# Substitutions in a nanobody against ribosomal protein uS15

The target was the bacterial small ribosomal subunit protein uS15.

Target sequence: MYNKEIKEEIIKEYQTKEGDTGSPEVQVALLTYRINYLTEHLKSHKNDHHSRRGLFKMIGKRRNLLNYLSNKDIERYRDLIKRLNIRR

Starting nanobody, numbered sequentially along its chain: EVQLVESGGGVVQPGGSLRLSCAASGFSSIRSWDYWYRQAAGIERELIARINIVLNTDYVDSVKGRFTISRDNSENTMYLQMNSLRAEDTGLYYCAKGDHSYSPEDPDIWGQGTLVTVSS

Predicted complex (target, then binder):
């Protein structure tokens, strides 16, 4: 379930400074949670093509943010991947 | 002070299932990683499953496909669903919590353990 409480906890964990709600780190973390949640949903709702389209869009957005971060600051990118435990 | 309390252990036949729970008591502290470890007699405690706050999971090969870790951040509770249990799964099962960046192998909060015995 993606709600206000979970979102705030993820922001708190991944913020780069107090009040950060928009850095690549925070955006990727929030997308990763939503991607994982929706992936699990689709295992039991295999014909939900609406949600499947949404999943593809989020995966693409996360990839673009990760590419941006890796070009901007490779050490921040490496740290984020390790913290998120992202399977490429 | 945060305490972790495991429950759901017991005696089960090979091929059976158990669901372990881990609840935090006291004021809770969010950690980036939740873990399940197990320890058979005479063997070092081994990490078997972990899940982070964004729901990414890892499993050791010996439990992959049979065990499922999950976490409920709103209730500060984690679970381990154990299916297709084998005799070698017998041991004391611990939940643990730790930080994301520097100590995945050194959780800072441990439970006391719940015993799982798989025997005929």

All structures and binding effects described here were predicted by computation rather than measured.

## 1. Ile53→Val

Ile53, in the binder's CDR2 loop, rested against the target's Glu9 and Ile10. With valine there, the predicted interface was about as good as that of the starting design, which remained the incumbent.

Val53 reached the same two residues, suggesting that isoleucine's extra carbon added little. Elsewhere, binder Trp33 lost contact with target Asn85.

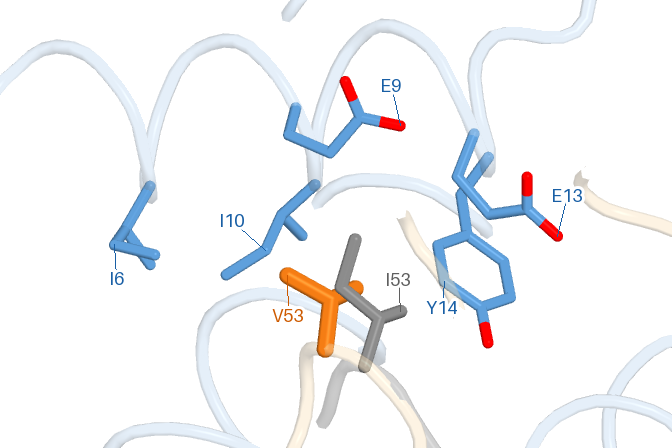
Ile53→Val near target Glu9, Ile10 and Glu13, with the old side chain in gray, the new one in orange and target residues in blue. In every panel, a dashed line is a polar contact in that particular model; the description keeps to bonds found in a majority of the models.

## 2. Val54→Leu

Val54 of CDR2 sat among the target's Ile10, Ala29, Thr32, Tyr33 and Leu84, its backbone hydrogen-bonded to target Asn36. The leucine mutant was predicted to bind about as well as the incumbent and was not kept.

Leu54 retained the backbone bond and reached target Tyr14 but gave up Tyr33 and Leu84, while binder Trp33 and Asn52 also lost contacts. This largely hydrophobic patch seemed to accept a larger aliphatic group without rewarding it.

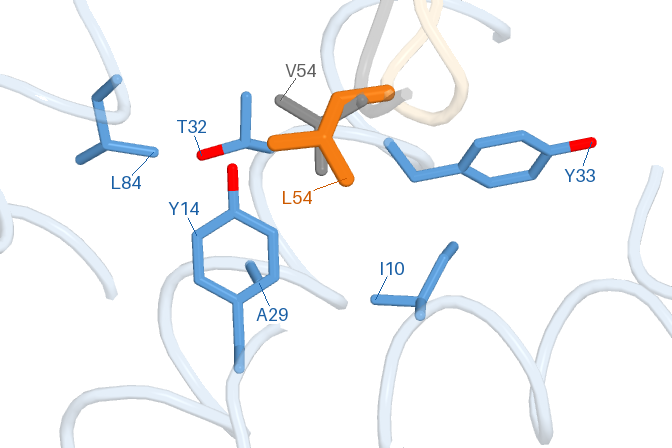
Val54→Leu among target Ile10, Tyr14, Ala29, Thr32, Tyr33 and Leu84.

## 3. Ser32→Tyr, Arg50→Gln and Asn56→Asp

Ser32 of CDR1 grazed target Glu13, and Arg50 of CDR2 grazed target Asn85. Asn56, also in CDR2, hydrogen-bonded to the target's Asn36 and Leu84 backbone. Placed in the incumbent, the three substitutions shifted predicted binding sharply for the worse and were discarded.

The mutant could not be placed reliably on the target. Aspartate lacks asparagine's side-chain hydrogen-bond donor, which may have mattered beside the target backbone, but no single substitution could be blamed.

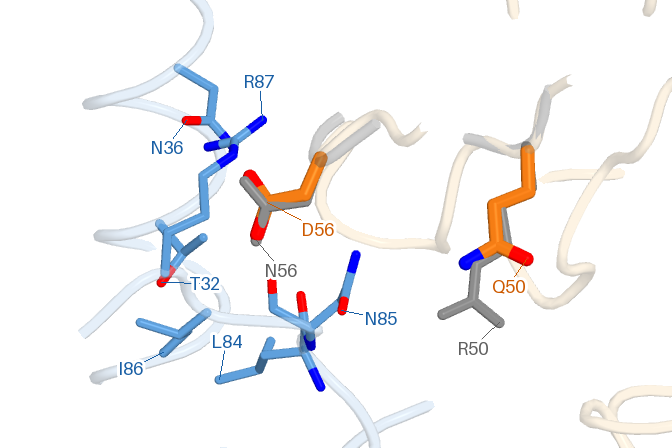
Asn56→Asp and Arg50→Gln, with the mutant laid onto the earlier design's pose near target Asn36, Leu84 and Asn85.

## 4. Leu55→Trp

Leu55 of CDR2 lay against the target's Tyr33 and Asn36. With tryptophan, binding was expected to hold, and the incumbent stayed.

Trp55 kept both contacts and added target Tyr37. The pose shifted, giving binder Ser32 and Trp33 hydrogen bonds to target Glu9 and Glu13, respectively, while contacts to target Ala29, Leu84 and Asn85 were lost. Gains and losses may have canceled.

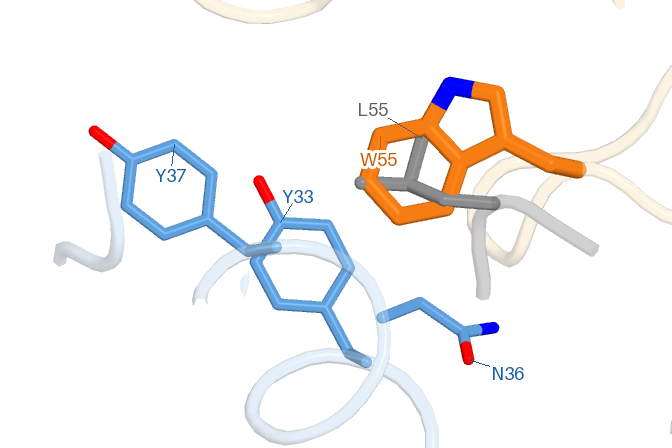
Leu55→Trp beside target Tyr33, Asn36 and Tyr37.

## 5. His100→Asp

His100 of CDR3 touched target Glu13 and hydrogen-bonded to it. Aspartate seemed neutral for predicted binding and was not adopted.

Asp100 had no stable contact with the target. The histidine's bond was therefore probably worth little, as is common when water can satisfy the same polar groups.

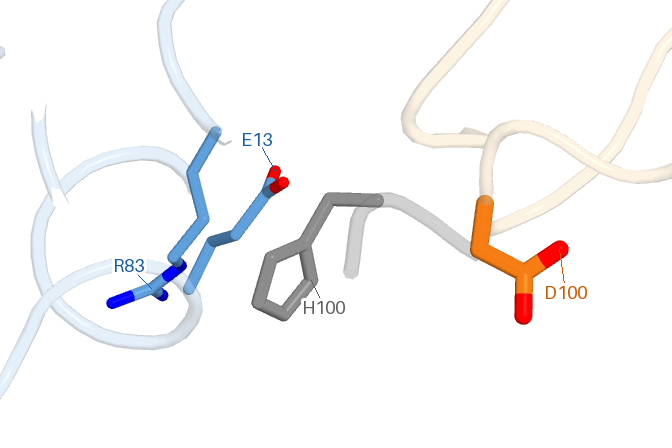
His100→Asp with target Glu13 and Arg83.

## 6. Thr57→Gln

Thr57 of CDR2 only brushed target Asn85. The glutamine mutant's computed interface was likely on a par with the incumbent's, so threonine stayed.

Gln57 made the same glancing contact. Its longer polar side chain apparently found no useful partner.

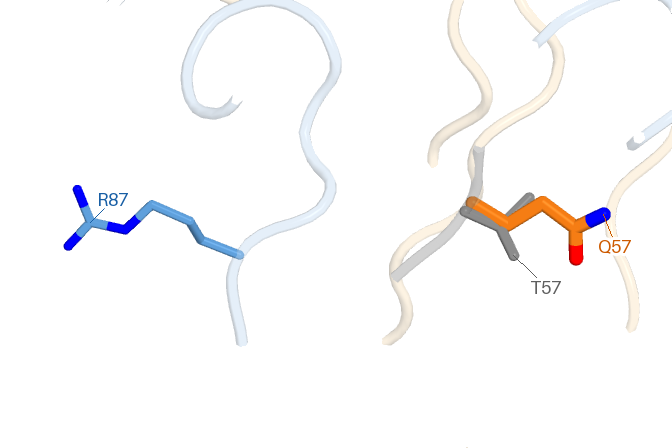
Thr57→Gln with target Arg87.

## 7. Leu55→His

This substitution again replaced the CDR2 leucine lying against target Tyr33 and Asn36. Next to the incumbent, the mutant was predicted to bind worse, and it was dropped.

No dependable pose emerged, leaving its contacts unknown. Since tryptophan had been tolerated, histidine's polarity was a likelier cause than its ring or its size.

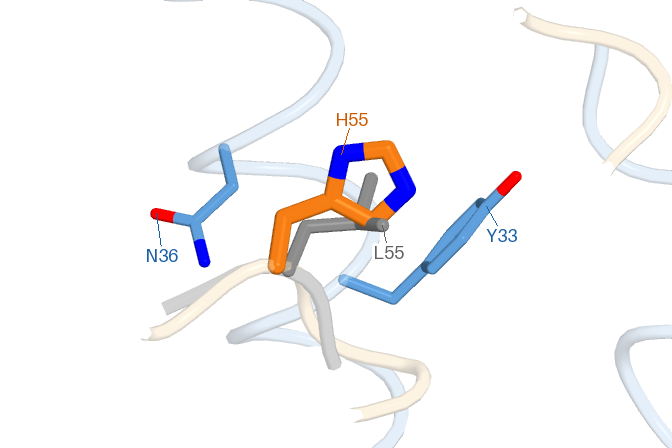
Leu55→His beside target Tyr33 and Asn36.

## 8. Asn56→Ser

Binder Asn56 bridged the target's Asn36 and Leu84 backbone through hydrogen bonds. Serine shifted predicted binding favorably, and this mutant became the incumbent.

Ser56 gave up target Asn36, kept the bond to the Leu84 backbone and bonded to both the backbone and side chain of Asn85. A short hydroxyl-bearing side chain may have fitted this target loop better than the longer amide.

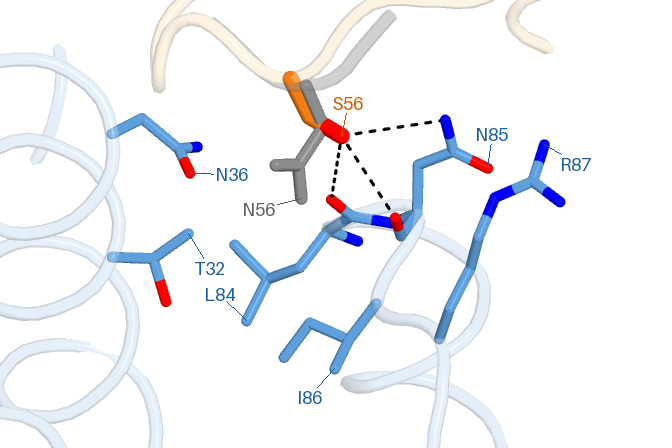
Asn56→Ser near target Asn36, Leu84 and Asn85.

## 9. Ile53→Leu, Asp58→Asn and Ser101→Lys

In CDR2, Ile53 touched target Glu9 and Ile10, and Asp58 hydrogen-bonded to target Asn85. Ser101 of CDR3 had no consistent partner. Binding was expected to rise for this mutant, and all three substitutions joined Ser56 in the incumbent.

Leu53 lay against target Ile10 and Glu13, and Asn58 kept the bond to Asn85. Lys101 leaned on target Arg83, where contact along its hydrocarbon stem may have offset the repulsion between like charges. Binder Val54 lost target Ile10, and framework Asn73 lost target Ile6. The gain could not be assigned to any one substitution.

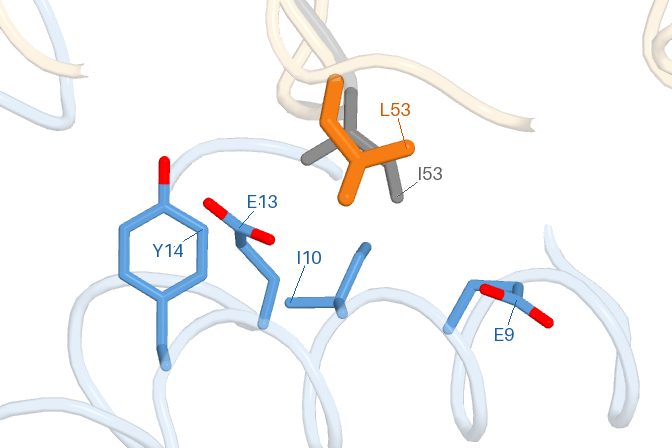
Ile53→Leu near target Glu9, Ile10, Glu13 and Tyr14.

## 10. Leu53→Ile, Thr57→Arg and Lys101→Ser

Binder Leu53 contacted target Ile10 and Glu13, Thr57 skimmed target Asn85, and Lys101 met target Arg83. The combination seemed to hurt predicted binding and was set aside.

Ile53 returned to target Glu9 and Ile10, Ser101 lost Arg83, and binder Val54 regained Ile10. Arg57 formed a salt bridge with target Glu40. Because Asn58 was still present, the result hinted that Leu53, Lys101 or both had been useful, although the arginine confounded the comparison.

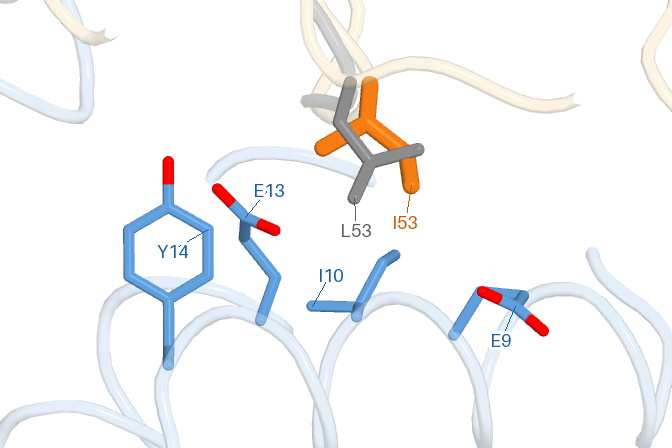
Leu53→Ile near target Glu9, Ile10, Glu13 and Tyr14.

## 11. Arg31→Ser

Arg31 of CDR1 made no lasting contact with the target. The modelled interface with serine was probably equal to that of the incumbent, which was retained.

Ser31 also had no steady partner. The position apparently lay too far from the target for size or charge to matter much.

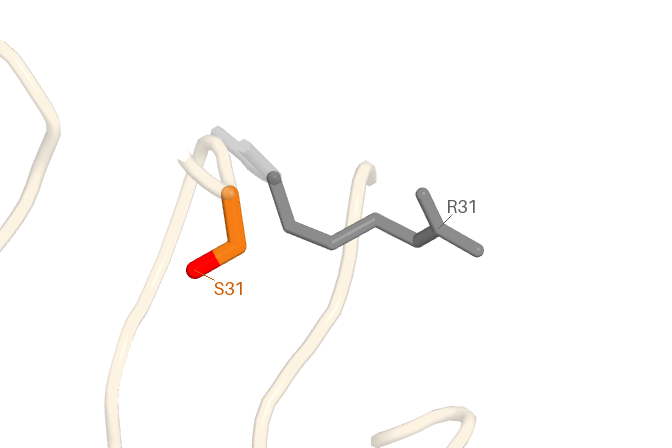
Arg31→Ser, with no target residue close enough to be drawn.

## 12. Ser32→Tyr, Asn52→Ser and Leu55→Ile

In the incumbent, Ser32 of CDR1 hydrogen-bonded to target Glu13. In CDR2, Asn52 bonded to the target's Leu84 backbone and Leu55 rested on target Tyr33 and Tyr37. The mutant was predicted to bind far worse than the incumbent and was rejected.

Tyr32 touched target Glu13 and Tyr14, bonding to Tyr14 and the Arg83 backbone. Ile55 contacted target Tyr33, Asn36 and Tyr37, but Ser52 lost its hold. Binder Trp33, Val54 and Ser56 each lost an interaction, while Ile30 and Asn73 each gained one.

Disruption along target Leu84 and Asn85 may have outweighed the new contacts. Tyr32 had now appeared in two strongly unfavorable mutants, but never alone.

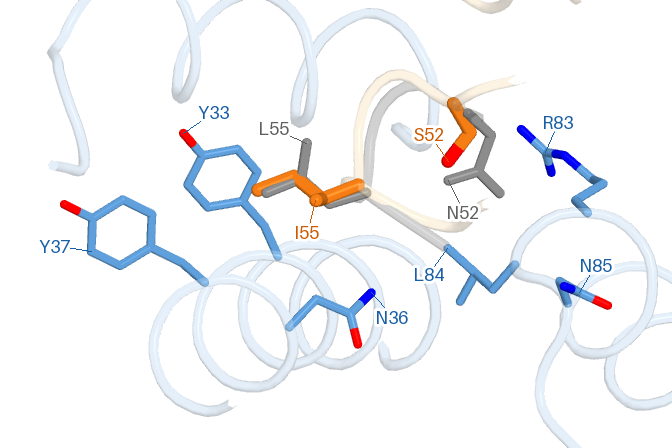
Leu55→Ile and Asn52→Ser near target Tyr33, Asn36, Tyr37 and Leu84.

## 13. Val54→Asn

Binder Val54 now nestled among target Tyr14, Ala29, Thr32, Tyr33 and Leu84, with its backbone bonded to Asn36. Asparagine caused a large unfavorable shift in predicted binding, so valine stayed.

Asn54 kept the backbone bond and added hydrogen bonds to target Tyr14 and the Ala29 backbone, but no longer packed against Ala29 or Tyr33. Binder Ser56 traded its bonds to target Asn85 for one to Leu84. Burying an amide in this hydrophobic pocket probably cost more in lost hydration than the new bonds repaid.

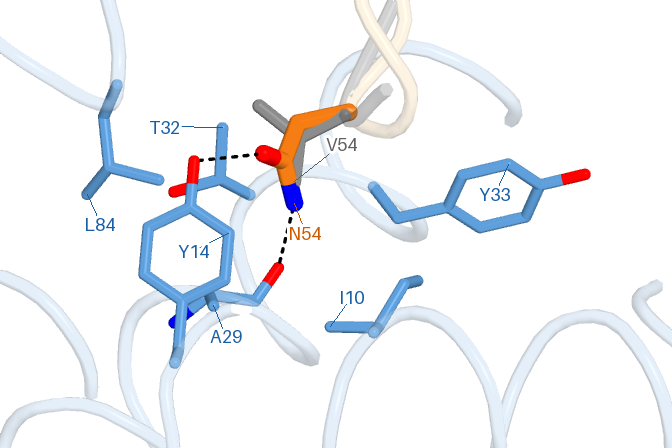
Val54→Asn among target Tyr14, Ala29, Thr32, Tyr33 and Leu84.

## 14. Pro104→Asp

Pro104 of CDR3 had no persistent contact with the target. With aspartate, binding was expected to rise, and the mutant became the incumbent.

Asp104 only just reached target Lys82. Binder Leu55 gained contact with target Asn36, and Ser56 exchanged its bonds to target Asn85 for one to the Leu84 backbone. These contacts did not clearly explain the gain. Attraction to the lysine or greater loop freedom without proline may have contributed.

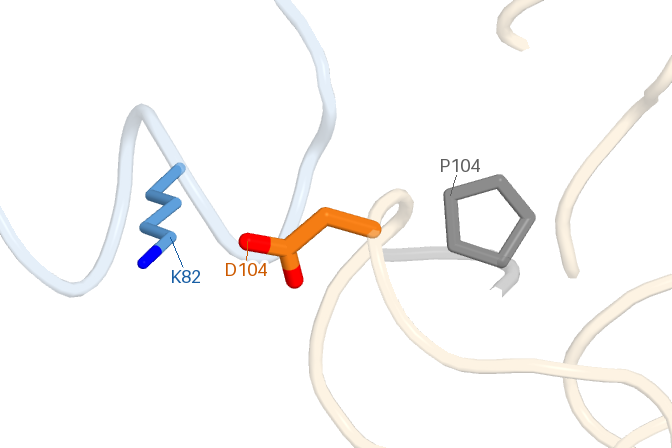
Pro104→Asp with target Lys82.

## 15. Thr57→Arg

Binder Thr57, still in marginal contact with target Asn85, was this time replaced by arginine alone. The substitution appeared neutral for computed binding and was not carried forward.

Arg57 again formed a salt bridge with target Glu40, perhaps gaining only enough to pay for dehydrating the charges and ordering a flexible side chain. Its neutrality here pointed toward the two reversions as the cause of the decline in mutant 10.

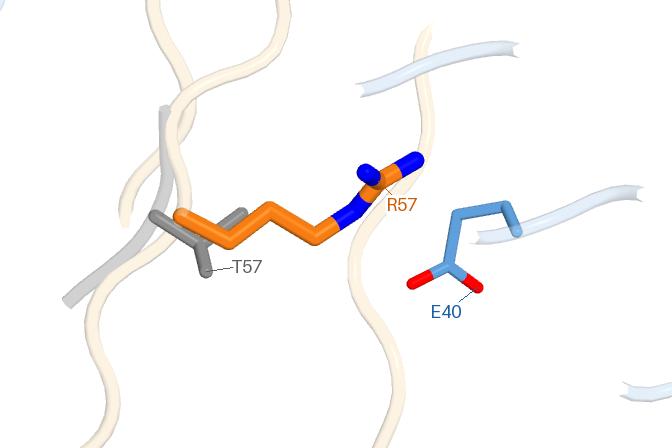
Thr57→Arg with target Glu40.

## 16. Ile30→Leu, Arg31→Ser and Thr57→Arg

In CDR1, Ile30 touched target Glu9 and Arg31 had no regular partner, while Thr57 of CDR2 grazed target Asn85. The mutant's predicted interface was about level with the incumbent's, and none of the substitutions was kept.

Leu30 maintained the contact with target Glu9, Ser31 stayed unengaged, and Arg57 touched target Glu40 without a salt bridge. Binder Ser32 gained a hydrogen bond to target Glu13. The result was consistent with a conservative exchange added to two individually neutral ones.

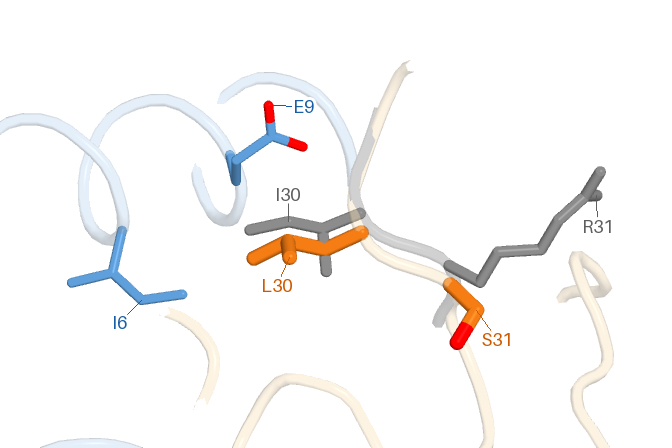
Ile30→Leu and Arg31→Ser with target Ile6 and Glu9.

## The final design and what uS15 favored

The best design was mutant 14, which carried Ile53→Leu, Asn56→Ser, Asp58→Asn, Ser101→Lys and Pro104→Asp. It was predicted to bind far better than the starting nanobody, and its interface was modelled with confidence.

Final sequence: EVQLVESGGGVVQPGGSLRLSCAASGFSSIRSWDYWYRQAAGIERELIARINLVLSTNYVDSVKGRFTISRDNSENTMYLQMNSLRAEDTGLYYCAKGDHKYSDEDPDIWGQGTLVTVSS

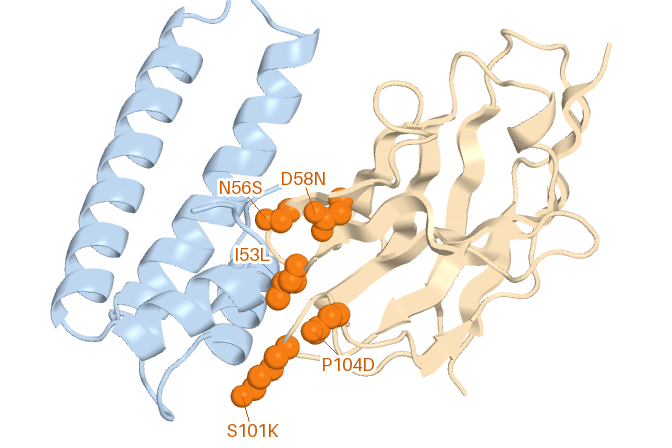
The whole final complex, with the target in pale blue, the binder in pale orange and side chains that differ from the start as orange spheres.

The predictions favored an interface built around CDR2. Binder position 54 needed an aliphatic side chain, valine or leucine, for the pocket around target Tyr14, Ala29 and Thr32. Position 55 suited leucine or tryptophan against target Tyr33. Beside this hydrophobic center, binder Asn52, Ser56 and Asn58 supplied neutral polar groups for the target's Leu84 backbone and Asn85, with serine preferred over asparagine at 56.

CDR3 provided a second contact area, where Tyr102 lay against target Asp79, Lys82 and Arg83 and hydrogen-bonded to Asp79, although this tyrosine was never varied. Aspartate was favored over proline at binder position 104. Leu53 and Lys101 appeared worth keeping together, since their effects were never separated.

The predictions argued against asparagine at binder position 54, histidine at 55, and the combinations that paired Tyr32 with changes including Ser52 or Asp56. They gave no reward for a salt bridge from position 57 to target Glu40. Overall, they favored preserving the hydrophobic center and its neighboring backbone hydrogen bonds over adding polar contacts at the edge.